Single-residue swaps in a nanobody against a putative pterin-4-alpha-carbinolamine dehydratase

Target, a putative pterin-4-alpha-carbinolamine dehydratase from Pseudomonadaceae: MSDAQPSQVQAAAAEESRVSDEELTTLLEQIPDWNIRVRNGVKQLEKVYGFKDFKQALNFVNAVGGMAEKANHHPALLLEWGQVTVTWWSHEIKGLHPRDFQLASRTDELSK

Starting nanobody (VHH), numbered sequentially along the chain: EVQLVESGGGLVQTGDSLRLSCAASGSISSSATMAWFRQAPGKQRELVARVISGGPTKYADFAKVRFTISRDTAKQTVYLQMSSLRPEDTAVYYCAVYDSGRNYWGQGTQVTVSS

All structures and effects described here are predicted by a model, and none has been checked by experiment.

Step 1. With S53L in CDR2, the modelled interface deteriorates sharply relative to the starting design, which remains the current lead. The serine only grazes target T26 and Q30, yet the leucine variant cannot be placed reliably on the target. Such light contacts do not explain the loss, although a branched hydrocarbon may be too bulky this close to the target helix.

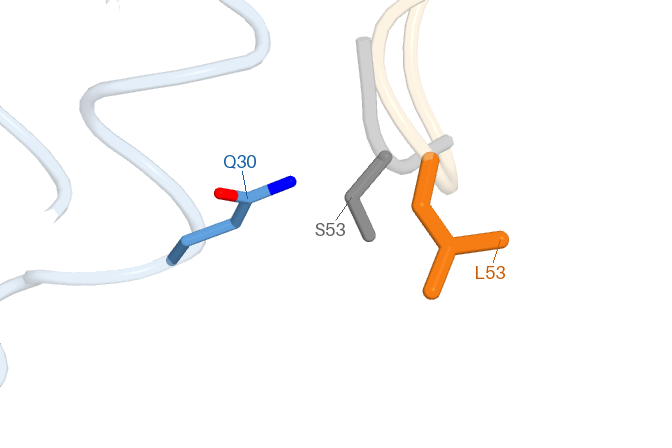
Close-up of S53L beside target Q30, with the old side chain in gray, the new one in orange and target residues in blue. Only one of the repeated predictions is pictured each time, with dashes for its possible hydrogen bonds; the discussion ignores those that don't recur across predictions.

Step 2. The CDR2 swap I52D makes predicted affinity fall steeply and is not kept. In the current lead, the isoleucine rests against target E23, T26 and L27; with aspartate, no dependable binding arrangement emerges. The likely cost is twofold: nonpolar packing is lost, and a negative charge arrives beside the acidic target E23.

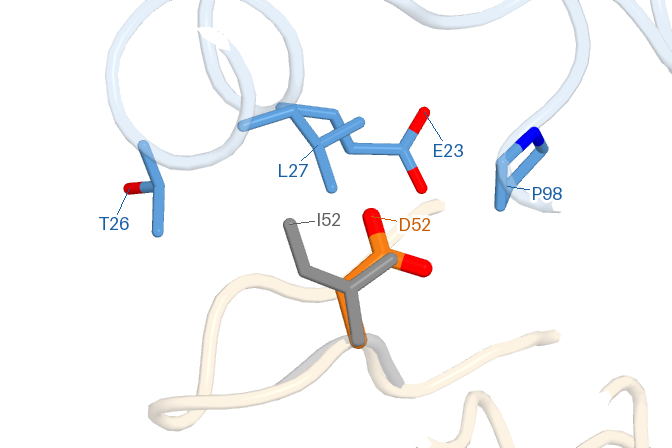
I52D with target E23, T26, L27 and P98, the variant superimposed on the earlier design's pose.

Step 3. Y98R, in CDR3, causes a large fall in predicted affinity. The tyrosine lies against target H97 and makes a backbone hydrogen bond to target Q102, whereas the arginine variant has no well-defined position on the target. A flexible, charged side chain is probably a poor substitute for the flat aromatic ring, and the current lead keeps its tyrosine.

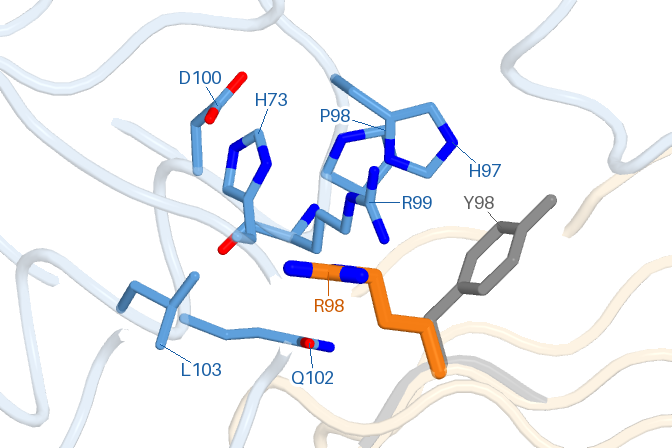
Y98R overlaid on the earlier design's pose, among target residues including H97, P98, R99 and Q102.

Step 4. After G54L in CDR2, the modelled interface deteriorates severely, so the swap is dropped. The glycine has only a glancing contact with target T26, and the model finds no convincing complex once leucine replaces it. Glycine occupies little space and allows backbone angles that other residues disfavor, and either property could matter in this loop.

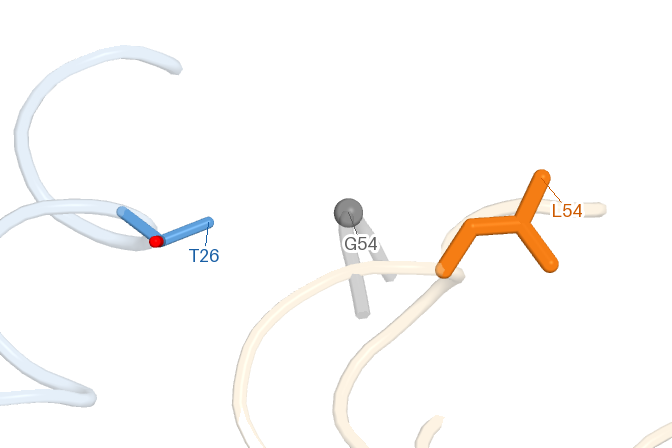
The G54L swap next to target T26.

Step 5. Predicted affinity falls far below that of the current lead with G101E in CDR3. The glycine forms a backbone hydrogen bond to target Q102; the glutamate variant's placement is too uncertain to assign contacts. Although a backbone bond needs no particular side chain, it does depend on loop shape, which the larger, charged residue may disturb.

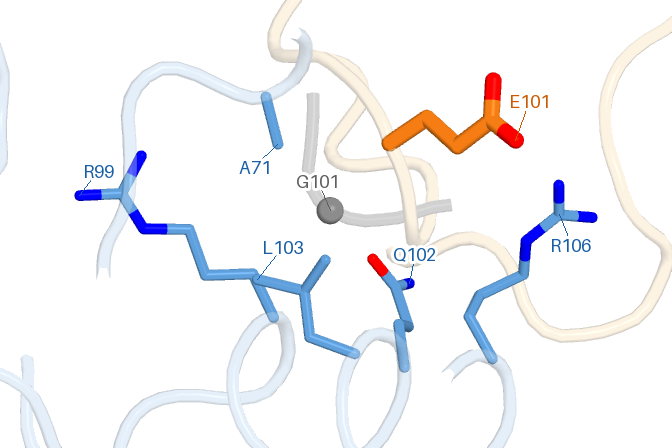
G101E laid onto the earlier design's pose, with target A71, R99, Q102, L103 and R106.

Step 6. G54D, in CDR2, lowers predicted affinity and is not carried forward. The glycine's faint contact with target T26 disappears, the aspartate finds no consistent partner, and the nanobody sits differently on the target. Since both a nonpolar and an acidic replacement fare worse, the loss of glycine itself is a plausible common cause.

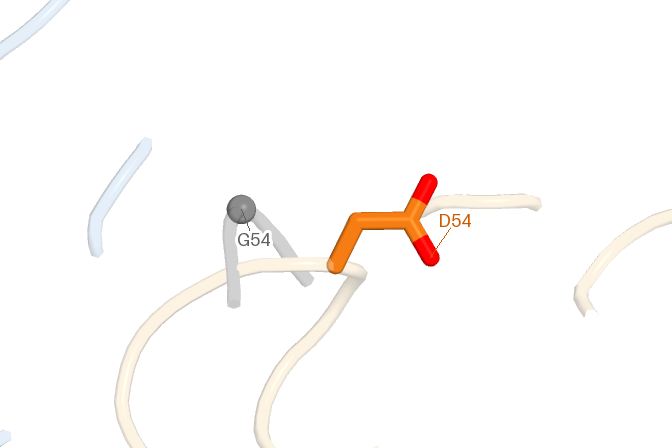
G54D with the old binder laid onto the new pose and no target residue near enough to draw.

Step 7. The modelled interface deteriorates greatly with R102G in CDR3, leaving the current lead unchanged. The arginine leans on target A71, and without it the model cannot settle on a bound arrangement. Arginine offers a long aliphatic stem as well as a charge, so lost packing may be responsible, perhaps together with the extra loop flexibility that glycine brings.

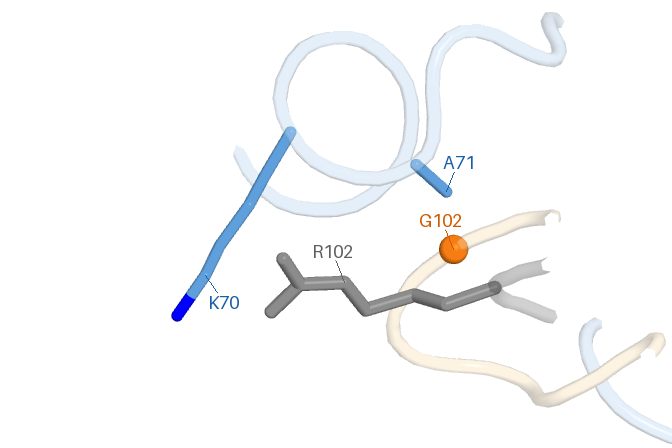
The R102G swap beside target K70 and A71.

Step 8. P56N in CDR2 brings a steep fall in predicted affinity and is discarded. The proline nestles against target E22, E23 and T26 on one face of a helix, while the asparagine variant yields no trustworthy complex. Proline probably supplies both a compact packing surface and a stiffened backbone, neither of which a flexible polar residue reproduces.

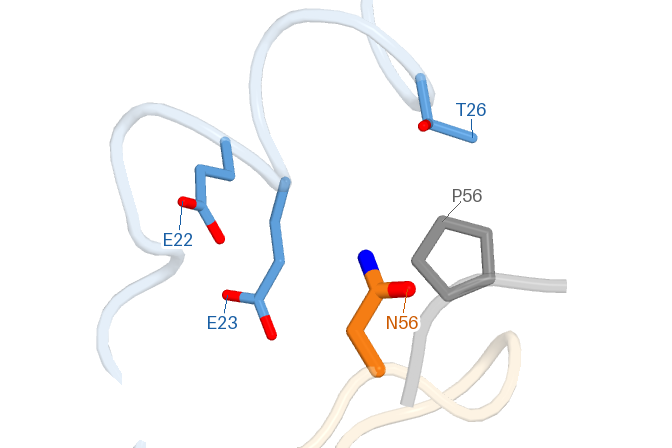
P56N shown with target E22, E23 and T26.

Step 9. With the CDR2 swap S53R, the modelled interface deteriorates sharply, and serine stays. Its light contacts with target T26 and Q30 give way to a complex with no reliable geometry. Arginine and leucine differ in chemistry but are both much larger than serine, which suggests a limit on size at this position.

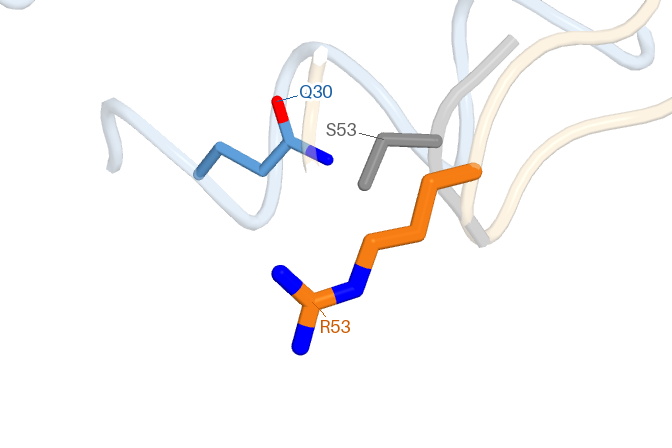
S53R near target Q30, the variant superimposed on the earlier design's pose.

Step 10. Predicted affinity falls with D99L in CDR3, and the swap is set aside. Aspartate and leucine alike only brush target Q102, so the contacts do not account for the difference.

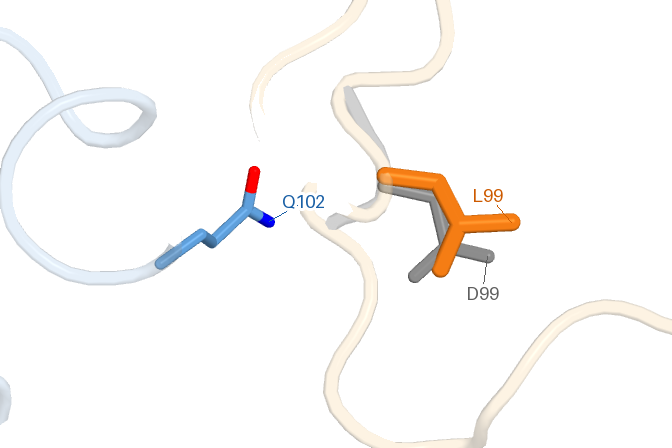
The D99L swap beside target Q102.

Step 11. D99Q, at the same CDR3 position, also makes the modelled interface deteriorate. Glutamine retains the aspartate's marginal contact with target Q102, again leaving no explanation at the interface. Both replacements remove a negative charge and add bulk, so the short acidic side chain may help to organize the loop. The current lead is still the starting design.

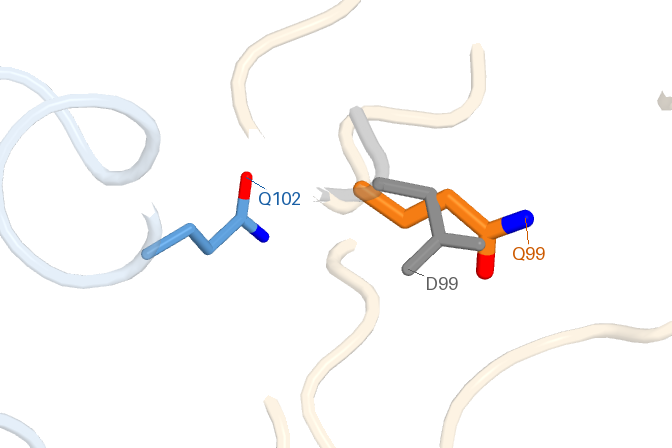
The D99Q swap beside target Q102.

Step 12. With S31M in CDR1, the modelled interface improves, and this variant becomes the current lead. The serine offers only a backbone hydrogen bond to target Q102. Methionine preserves that bond and settles against target Q30, F101, Q102 and S105, while binder S53 gains a hydrogen bond to target Q30. The long, pliable, nonpolar side chain appears to fill space that serine cannot reach, and its sulfur-containing end is well suited to an aromatic neighbor such as target F101.

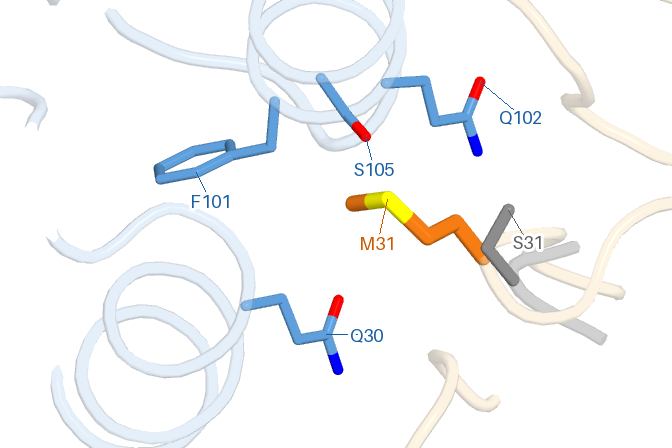
S31M among target Q30, F101, Q102 and S105.

Step 13. Adding A32L in CDR1 makes predicted affinity fall steeply, and alanine is retained. Either residue merely skims target Q102, and the changes appear elsewhere. Binder T33 gains packing against target P98, but binder M31 loses target S105, binder I52 loses target T26, and the hydrogen bond from binder S53 to target Q30 disappears. The extra bulk seems to displace useful contacts in both CDR1 and CDR2.

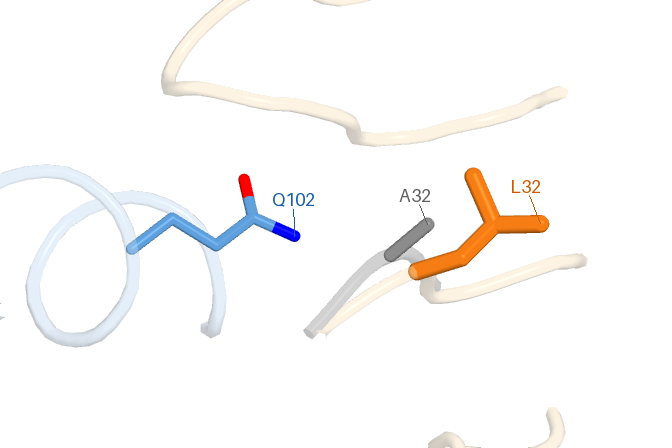
The A32L swap next to target Q102.

Step 14. Y59N in CDR2 leaves predicted affinity essentially level and is not adopted. Neither tyrosine nor asparagine engages the target consistently. Binder G101 acquires a backbone hydrogen bond to target R99, while binder framework residue L47 loses its packing with target E16. These changes may offset each other, or both may matter little.

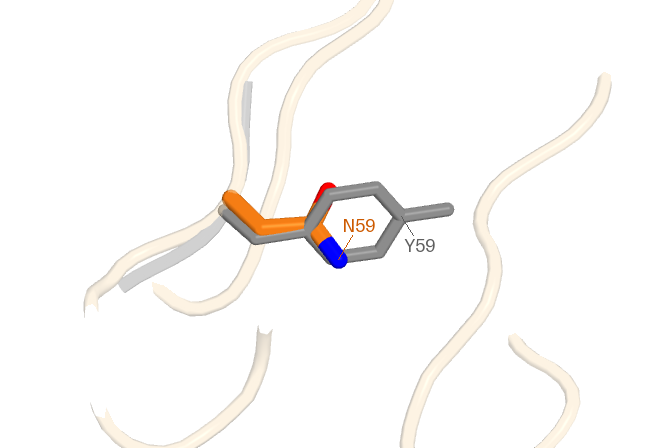
Y59N, with no target residue close enough to be drawn.

Step 15. The modelled interface deteriorates severely with G54A in CDR2, so glycine remains. In the current lead it lightly touches target T26 and Q30, whereas alanine holds no persistent contact. A new backbone hydrogen bond between binder S100 and target R106 does not compensate. With even a methyl group disfavored, as leucine and aspartate are, the loop probably depends on a conformation or close approach that glycine permits.

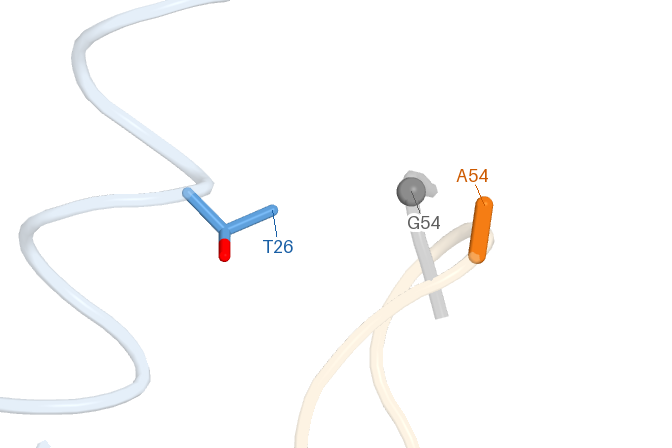
The G54A swap next to target T26.

Step 16. Y98D in CDR3 produces a large fall in predicted affinity and is rejected. Aspartate keeps the backbone hydrogen bond to target Q102 and trades the tyrosine's contact with target H97 for a salt bridge to target R99. Binder L47 gains a backbone hydrogen bond to target E16, and binder I52 and S100 gain packing with target P98 and L103, respectively. Meanwhile, binder R50, I52 and K58 lose their respective packing against target P98, T26 and E23. Together with Y98R, this suggests that the aromatic ring helps seat the nanobody in a way that neither charge replaces.

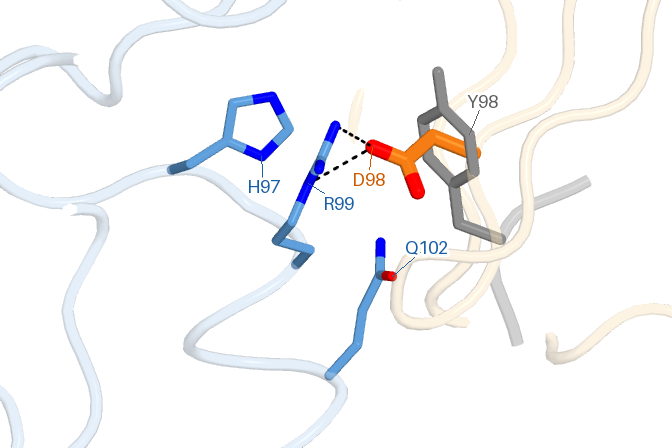
Y98D shown with target H97, R99 and Q102.

Step 17. Predicted affinity rises with N103Q in CDR3, which joins S31M in the current lead. The asparagine just reaches target R99, whereas glutamine has no regular target contact; binder G101, however, gains a backbone hydrogen bond to target R99. The benefit may therefore be indirect, through loop shape. The same bond appears in step 14 without a net gain, so it may not be the whole explanation.

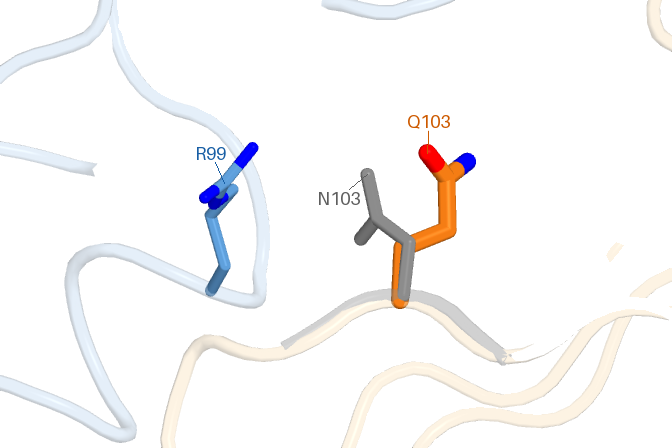
The N103Q swap beside target R99.

Step 18. With K58I in CDR2, the modelled interface deteriorates greatly, and the current lead stands. The lysine hydrogen-bonds to the backbone of target E15, E16 and R18 and lies along target E16 and E23. The isoleucine variant cannot be positioned with any certainty. Being shorter and lacking an amino group, isoleucine cannot make these bonds, and it presumably also forfeits attraction to this acidic patch.

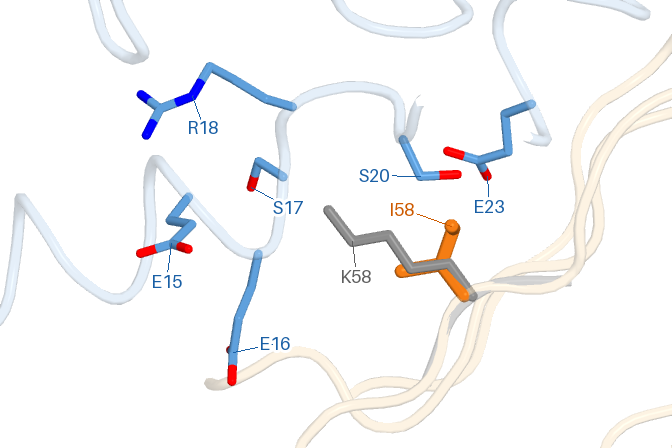
K58I overlaid on the earlier design's pose, with target E15, E16, S17, R18, S20 and E23.

The best design overall is S31M/N103Q, with a confidently modelled interface and a predicted affinity far above that of the starting nanobody. Its sequence is: EVQLVESGGGLVQTGDSLRLSCAASGSISSMATMAWFRQAPGKQRELVARVISGGPTKYADFAKVRFTISRDTAKQTVYLQMSSLRPEDTAVYYCAVYDSGRQYWGQGTQVTVSS

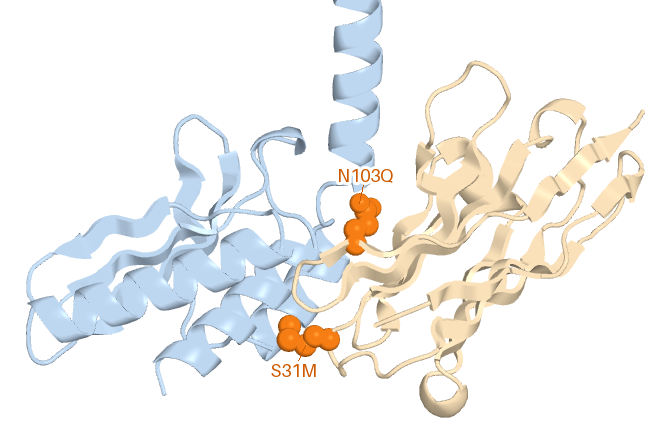
The whole final complex, with the target in pale blue, the binder in pale orange and the S31M/N103Q side chains as orange spheres.

Against this target, the predictions favor a binder that engages two neighboring surfaces. The first, from target E15 to Q30, offers acidic side chains, exposed backbone and a helical face. Long, positively charged hydrogen-bond donors suit it: binder K58 bonds to the target backbone, as does binder R50, which also forms a salt bridge with target E23, although no swap probes its contribution. The helical face favors nonpolar packing from binder I52 and P56, with a small polar residue at binder position 53 to bond with target Q30.

The second surface centers on target Q102, which makes hydrogen bonds with the backbone of binder M31, Y98, S100 and G101. Here the predictions favor a long, flexible nonpolar side chain at binder position 31 beside target F101, an aromatic ring at binder position 98 against target H97, and arginine at binder position 102 against target A71. Binder T33 also rests on target P98 in the final model. At the margins, the binder fares better with aspartate at position 99 and glutamine at position 103, probably for indirect reasons.

The changes to avoid, by these predictions, are replacing binder G54 or G101, adding bulk at binder A32 or S53, putting charged or polar residues in place of binder I52, P56 or Y98, and removing the long basic side chains of binder K58 or R102. Sparse contact does not make a position free to change, and a new salt bridge need not repay lost packing. The favored swaps add contacts while leaving the existing hydrogen bonds and packing intact.